User: The target is an alpha-glucanase from leotiomyceta, possibly just one domain of it, and the binder is a 67-residue minibinder.

Target: MRLLFRFAVSAALIAQAQAKAVFAHLMVGNTENYTSSDWADDMLKAKKAHIDAFALNTAYGEAVNEGALVAAFSAASAVGLQLFFSFDYAGRGPWPQDTVIEYITKYASSGTYFHHNGKPFVSTFEGPDNANDWISIKAQTGCFFMPDWSSLGAKKAMTAGGGVADGLFSWAAWPWGYWDMWTYSDASYRDYLGGKPYMMPISPWFYQRSRQSNANNAKSN

Starting binder: RRHRQITIFEKDDDIYIKLTIRYDKDEDLIENLRKNGNEIVEVERDEDGNIISVIFKPNSRFIIIVL

In silico complex, binder last:
């Protein structure tokens, strides 16, 4: 391995208004048996691994949601980790528009809700049939909206809901499970985003434990 | 299903990603990273020419780790 230099601080160029952010995906549905210590442990590991926020994948109507979200935001406040919603439209079907507004409104004022440019950051897993809902959701919540509508492809995703997406995420674009698809999806996304931001997925597979990178701090199914 | 380690670190207010790869030749990985606009910083190979690590600068505003 070539030597990697640590910090040589230099003046930031005019790249963006803010530094890049790194998130870890966490499925709320998988936290049914989490204690307060489990939440705190995951969040401390994420914080040590330079994770700026958990993306809380949350499926509509699951009994675990209300208790888990209260516990997650309480633990995040204690540890100092940020959270944001990734509404899962595929797991238990589509979210009702008013319920999405309710969830964002309830938690976005928390000191631990992740914001981008002063707006509550929100993502999805799928849900392109509900793109029009986000016109009203954004108007009522002021959120910064980054959907994963990978089933549409970038061109259609950027026009859905009258262009409601502030940027895009593509779940299906990860190269090691979907090698050829990730390559085409990522390149297509840059072409159609027109300068809007992209959220890049990284999906490590993992057999080692304690000396490992940031991916080791996020639990998976 | 490969053994992979990911290290994310900062240098000069930028984020760099190091992938440690144990079992595959991945010349396609390097090309795919470049096609997506990522900047390859370093490639480490073993004595047989197999890639064992790659450091790159991601071409994206946000990065999400999915397990």
């Amino acid at each position: 391995m070539r030597l990697l230099f640590r910090f040589a601080v230099s003046a930031a160029l005019i790249a963006q208004a803010q530094a890049k952010a790194v998130f870890a995906h966490l499925m709320v549905g998988n936290t049914e048996n989490y204690t307060s210590s489990d939440w705190a442990d995951d969040m401390l590991k994420a914080k040590k691994a330079h994770i700026d926020a958990f993306a809380l994948n949350t499926a509509y109507g699951e009994a675990v949601n209300e208790g888990a979200l209260v516990a997650a935001f309480s633990a995040a406040s204690a540890v100092g980790l940020q959270l944001f919603f990734s509404f899962d439209y595929a797991g238990r079907g589509p979210w009702p528009q008013d319920t999405v507004i309710e969830y964002i409104t309830k938690y976005a004022s928390s000191g631990t809700y992740f914001h981008h440019n002063g707006k509550p950051f929100v993502s999805t897993f799928e849900g392109p049939d509900n793109a029009n809902d986000w016109i009203s959701i954004k108007a009522q919540t002021g959120c910064f909206f980054m959907p994963d509508w990978s089933s549409l492809g970038a061109k259609k995703a950027m026009t859905a809901g009258g262009g409601v997406a502030d940027g895009l995420f593509s779940w299906a674009a990860w190269p090691w499970g979907y090698w050829d698809m990730w390559t085409y999806s990522d390149a297509s996304y840059r072409d159609y985003l027109g300068g809007k931001p992209y959220m890049m997925p990284i999906s490590p597979w993992f057999y080692q434990r304690s000396r490992q990178s940031n991916a080791n701090n996020a639990k998976s199914n | 299903r490969r053994h992979r380690q990911i290290t994310i670190f900062e240098k000069d207010d930028d984020i760099y990603i190091k992938l440690t790869i144990r079992y595959d030749k991945d010349e396609d990985l390097i090309e795919n990273l470049r096609k997506n606009g990522n900047e390859i910083v370093e490639v480490e190979r073993d004595e047989d020419g197999n890639i064992i690590s790659v450091i790159f600068k991601p071409n994206s505003r946000f990065i999400i780790i999915v397990l």

What is the site like?

Advisor: It is a largely hydrophobic surface where the binder's last strand pairs with two target strands, around Phe23 and Met200. Structures and effects on binding are all computed estimates, with no experimental test behind them.

User: What does V66Y do to the binder?

Advisor: It is predicted to bind better and becomes the working design. Val66 packs against the target's Trp171, whereas Tyr66, in a shifted pose, reaches His25 and Trp174 and keeps the backbone hydrogen bonds. A broad ring probably suits these aromatic neighbors.

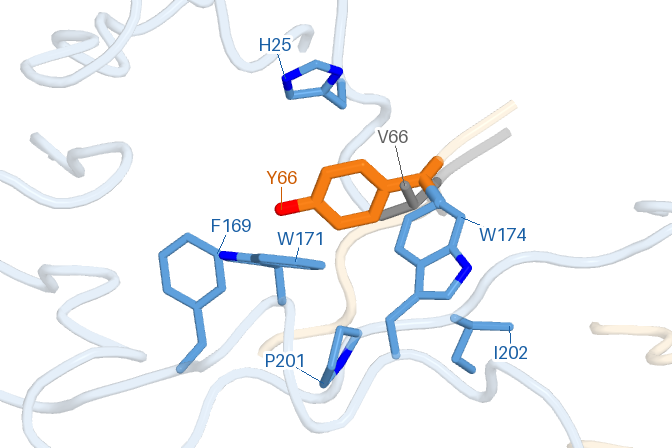
V66Y, with the old side chain gray, the new one orange, and target residues including His25, Trp171 and Trp174 blue. Dashes in these pictures mark polar contacts in a single prediction; the description keeps to bonds found in a majority of the models.

User: And I6V/S60D/I64M?

Advisor: The design is about equally likely to bind, by the model, so the mutations are dropped. The binder's Asp60 forms a salt bridge with target Arg190, and Met64 stays against target Phe23. The smaller Val6 loses a target contact, however, and binder Asp14 loses its salt bridge to target Lys20. Gains and losses may cancel.

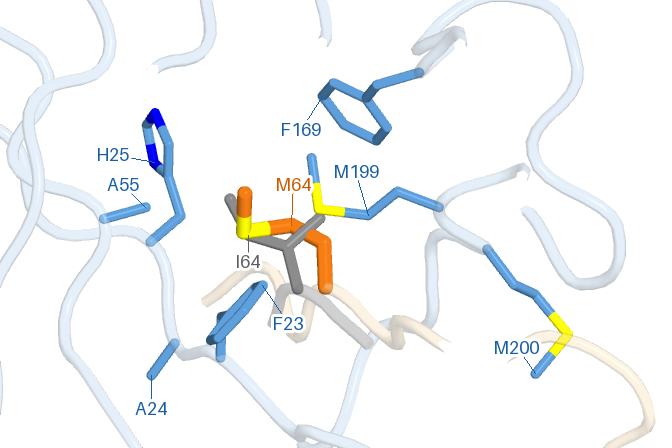
I64M near target Phe23, His25, Ala55 and Phe169.

User: What about R4D/I63S/I64Q?

Advisor: These mutations are expected to hurt badly, and the model cannot place the binder reliably. Ile63 packs against the target's Val22 and Ile202, and Ile64 against its Phe23, Phe169 and Met199. Polar replacements probably suit these greasy surfaces poorly, though the charge reversal at binder position 4 may contribute.

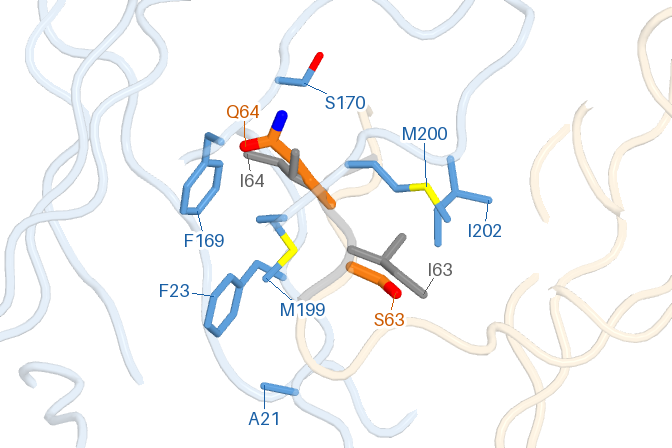
I64Q and I63S with target Ala21, Phe23, Met199 and Ile202.

User: How does Y23R/L33E/I65N fare?

Advisor: It is far less likely to bind, by the model, and has no dependable pose. The binder's Tyr23 and Leu33 have little or no target contact, but Ile65 covers target Val22 and Pro204 while pairing with the backbone of Phe23 and His25. Asparagine is polar and a poor strand former, making it a suspect, though the other mutations could disturb the binder's fold.

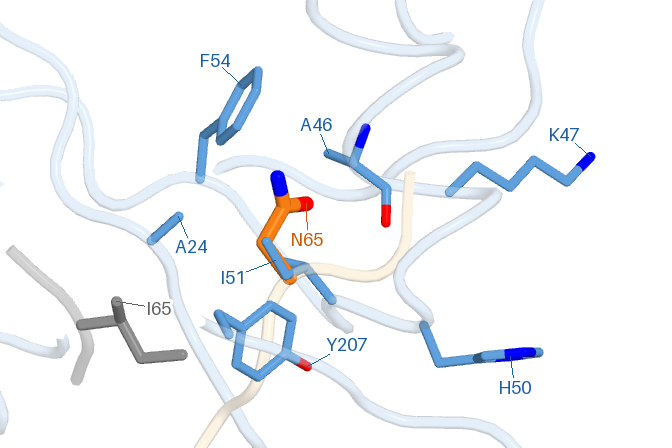
I65N, laid onto the earlier design's pose, near target Ala24, His50 and Ile51.

User: What happens with R2K/E10R/R22K?

Advisor: This is predicted to bind better and takes over as the working design. Glu10 has no steady partner, but Arg10 makes a salt bridge with the target's Asp52 and both packs against and hydrogen-bonds to His50. The binder's Lys2 only grazes the target, and Lys22 makes no lasting contact. The charge pairing is a plausible cause, although the mutations come together and the pose moves.

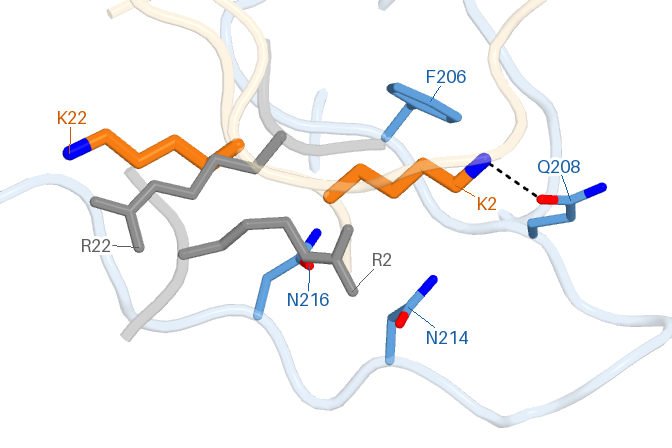
R2K and R22K, with the old binder laid onto the new pose, and target Phe206, Gln208 and Asn214.

User: What does L33A do?

Advisor: It is expected to neither help nor hurt, and is not kept. Leu33 leans on the target's surface, while Ala33 just brushes it, so that helix contact seems dispensable.

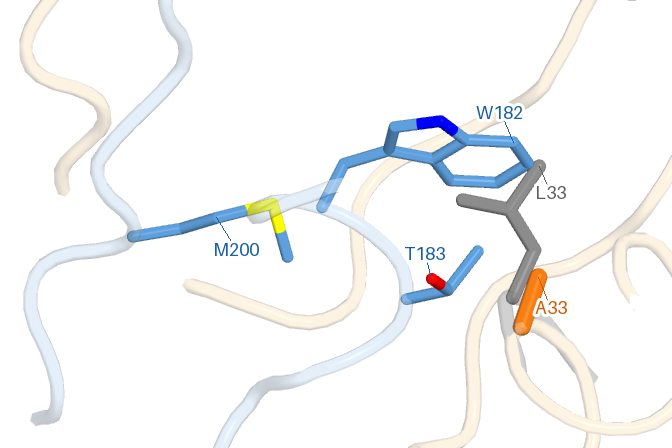
L33A with nearby target residues, including Met200.

User: And R1E/I15F/F62L?

Advisor: That design is predicted to bind much worse. The binder's Phe62 sits in a pocket lined by target Phe23, His116, Phe121, Phe144, Met146, Pro197 and Met199, and Leu62 no longer reaches Phe144 or Pro197. Phe15 adds target Ala21, Glu1 has no steady partner, and the pose shifts. An underfilled pocket may matter, but this design cannot separate the causes.

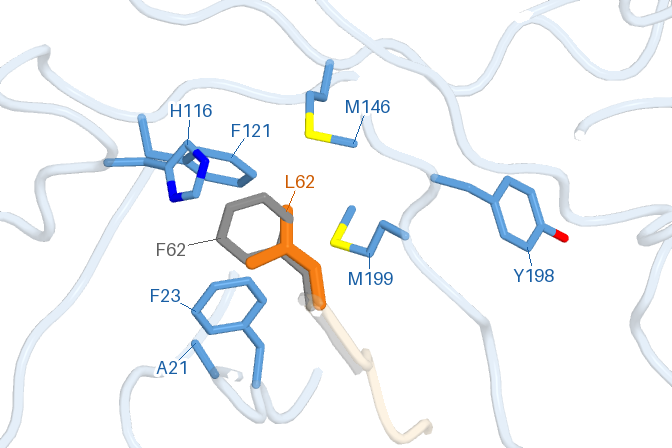
F62L among target Phe23, His116, Phe121 and Met146.

User: How about L67Q?

Advisor: The design is predicted to bind about as well as before, so Leu67 stays. Both side chains merely skim target Ala24, and glutamine's additional contacts are just as faint.

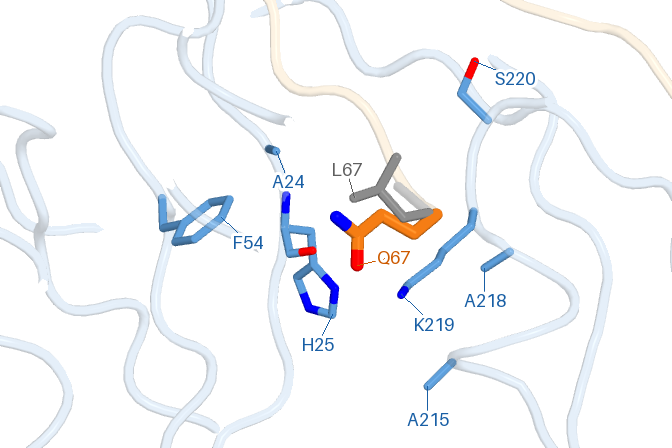
L67Q near target Ala24, His25 and Ala218.

User: What comes of R1P/L33R/Y66F?

Advisor: The combination is expected to hurt. The binder's Phe66 keeps target His25 and Trp174 and adds Phe169, Trp171 and Pro201, but loses Ser203. Arg33 gives up leucine's packing, and Pro1 hardly meets the target. The contacts offer no clear explanation, so the missing hydroxyl cannot be singled out.

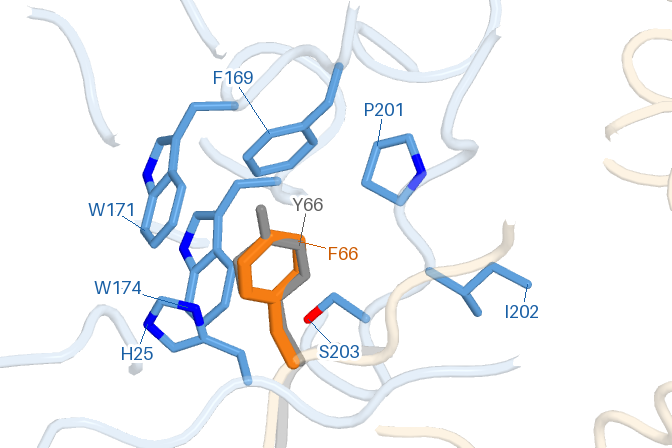
Y66F with target His25, Trp171, Trp174 and Ser203.

User: And R10F/Y23S/Y66M?

Advisor: By the model, this design is much less likely to bind. Phe10 still rests on target His50 but cannot make arginine's hydrogen bond or its salt bridge to Asp52. Met66 keeps target His25 but loses Trp174 and Ser203, while Ser23 has no steady contact. Losing either the charge pair or the ring at binder position 66 could be responsible.

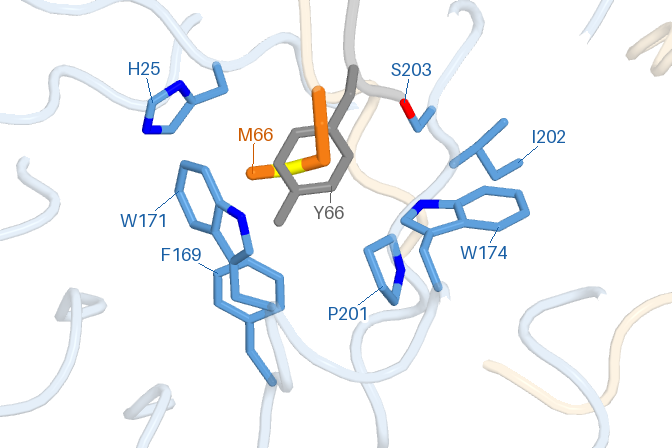
Y66M with target His25, Phe169, Trp171 and Trp174.

User: What about K35D?

Advisor: It is expected to make little difference, and Lys35 stays. Lysine barely meets target Ala187 and aspartate barely meets Arg190, so charge here seems unimportant.

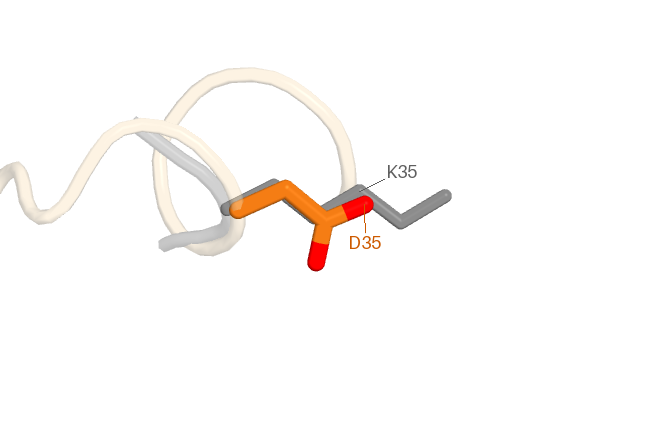
K35D, with no target residue close enough to be drawn.

User: How does H3I/N36L/R61E fare?

Advisor: It is more likely to bind, by the model, and is the new working design. In a shifted pose, binder residue 3 moves from target Trp205 to Trp174, Trp176 and Pro204, while Tyr66 lets go of Trp174. Leu36 trades asparagine's contacts, including a hydrogen bond, for packing on target Ala173 and Tyr189. Glu61 bonds to the backbone of target Lys20 and Tyr198, where Arg61 bonds to Ala19 and Ala21. Better hydrophobic coverage may help, but no mutation can be credited alone.

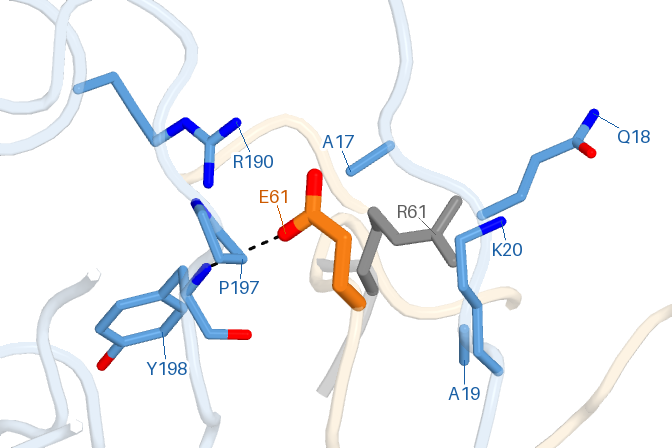
R61E near target Ala19, Lys20, Pro197 and Tyr198.

User: What does F62L do by itself?

Advisor: It is predicted to bind worse. Leu62 keeps much of the pocket but loses the target's Ala21 and Pro197, along with the backbone hydrogen bond to Tyr198. The larger, flat phenylalanine ring probably fills the space better.

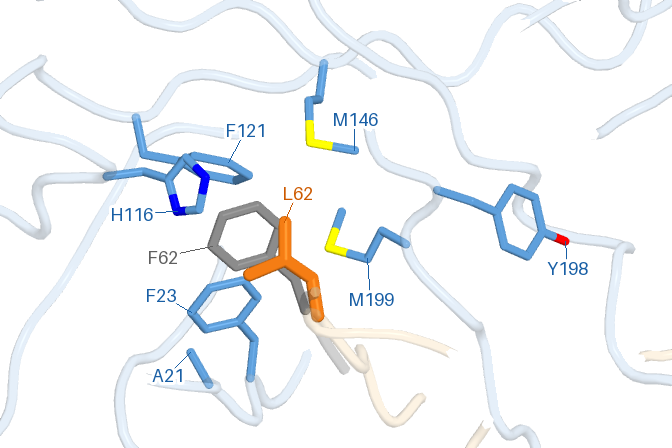
F62L with target Ala21, Phe23, Phe121 and Tyr198.

User: And I3M/N32Y/S60L?

Advisor: These mutations are expected to hurt. Met3 loses isoleucine's hold on target Trp174, Trp176 and Pro204, and Leu60 loses serine's backbone bond to target Ala19. Tyr32 and Leu60 both find new packing partners, but in the shifted pose these apparently do not compensate.

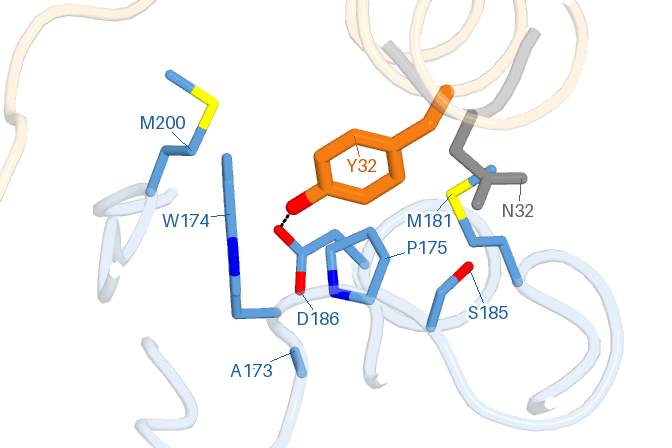
N32Y near target Trp174, Pro175 and Ser185.

User: What happens with F62I?

Advisor: The design is far less likely to bind, by the model. Ile62 retains only target Phe23, Met146 and Met199 as packing partners, losing even His116 and Phe121, which leucine reaches. Branching close to the backbone probably leaves more of the pocket empty.

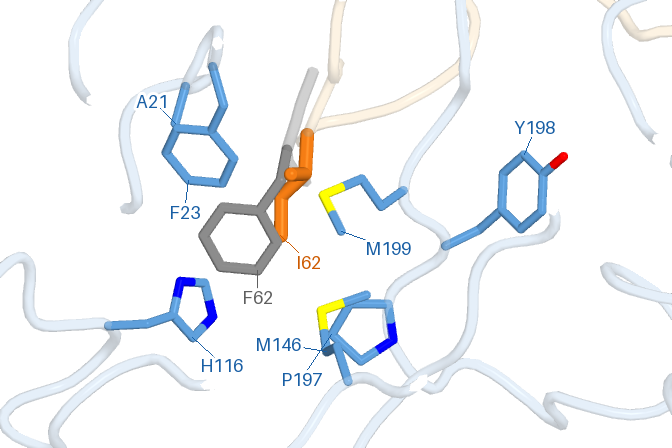
F62I with target Phe23, His116, Met146 and Met199.

User: How about I8V/N32I/K57L?

Advisor: Predicted binding is essentially unchanged, so the working design stands. Val8 covers target Val22 and His50 as Ile8 does, Ile32 keeps asparagine's contact with target Pro175, and binder residue 57 stays peripheral. The main contacts of these positions survive, which may explain the tolerance.

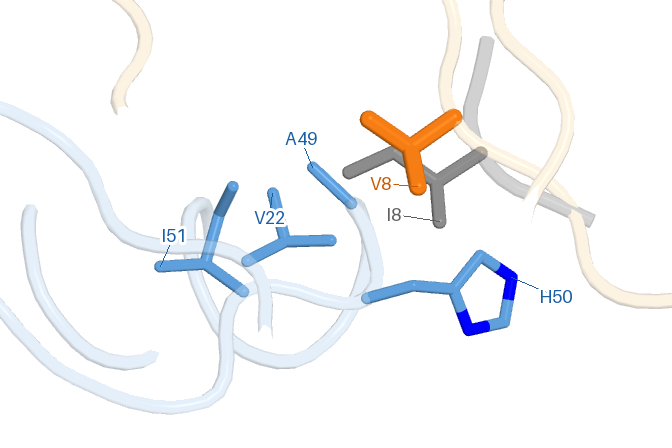
I8V beside target Val22 and His50.

User: What does Y66L do?

Advisor: It is predicted to bind far worse. Leu66 keeps target Trp171 and gains Pro201, but loses tyrosine's packing on His25, Phe169 and Ser203. The pose shifts, and the binder's Ile3 comes off target Trp174 and Trp176. Hydrophobicity alone seems insufficient here, and the ring may help position the whole binder.

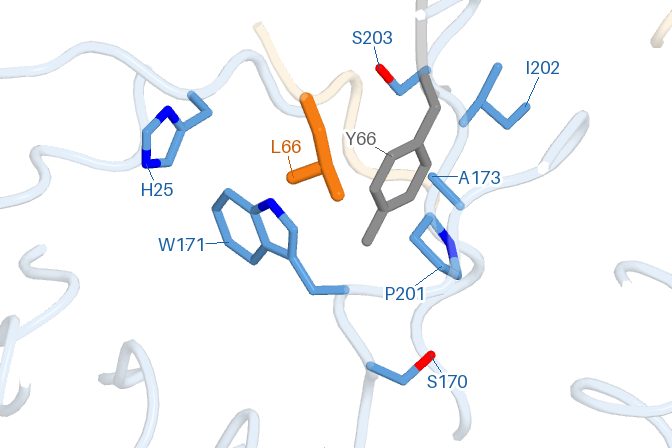
Y66L, with the old binder laid onto the new pose, near target His25, Trp171 and Ser203.

User: Which design is best overall?

Advisor: The one carrying R2K/H3I/E10R/R22K/N36L/R61E/V66Y. It is predicted to bind far better than the starting binder, and its interface is modeled with confidence.

Its sequence is: RKIRQITIFRKDDDIYIKLTIKYDKDEDLIENLRKLGNEIVEVERDEDGNIISVIFKPNSEFIIIYL

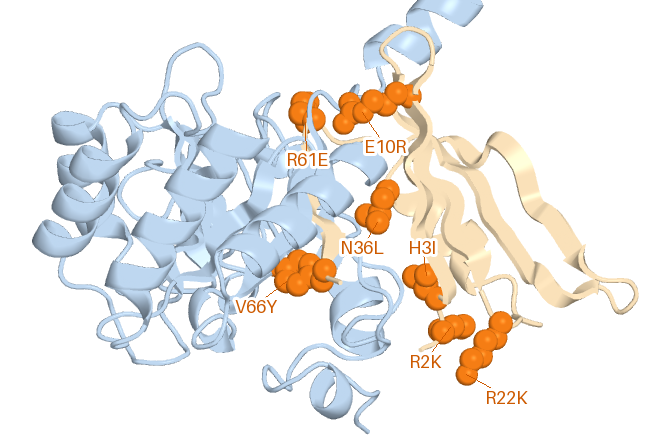
The final complex, with the target pale blue, the binder pale orange, and side chains that differ from the start as orange spheres.

User: So what does this target want from a binder?

Advisor: The predictions favor a hydrophobic strand at binder positions 62 to 66, hydrogen-bonded to the target's backbone on both sides. Single mutations give the clearest evidence, favoring Phe62 in the pocket around target Phe23, Phe121 and Met146, and Tyr66 against target His25 and Trp171. Between them, isoleucines at 63 to 65 suit the surface formed by target Val22, Phe23, Met199 and Ile202.

Grouped mutations give weaker support for the binder's Arg10 opposite target Asp52, Ile3 against target Trp174 and Trp176, and Leu36 against target Tyr189, with Glu61 bonding to the target's backbone. Binder positions 33, 35 and 67 tolerate the single changes tried.

The predictions argue against replacing either key ring with an aliphatic side chain and, less directly, against polar residues at binder positions 63 to 65 or giving up the salt bridge to target Asp52.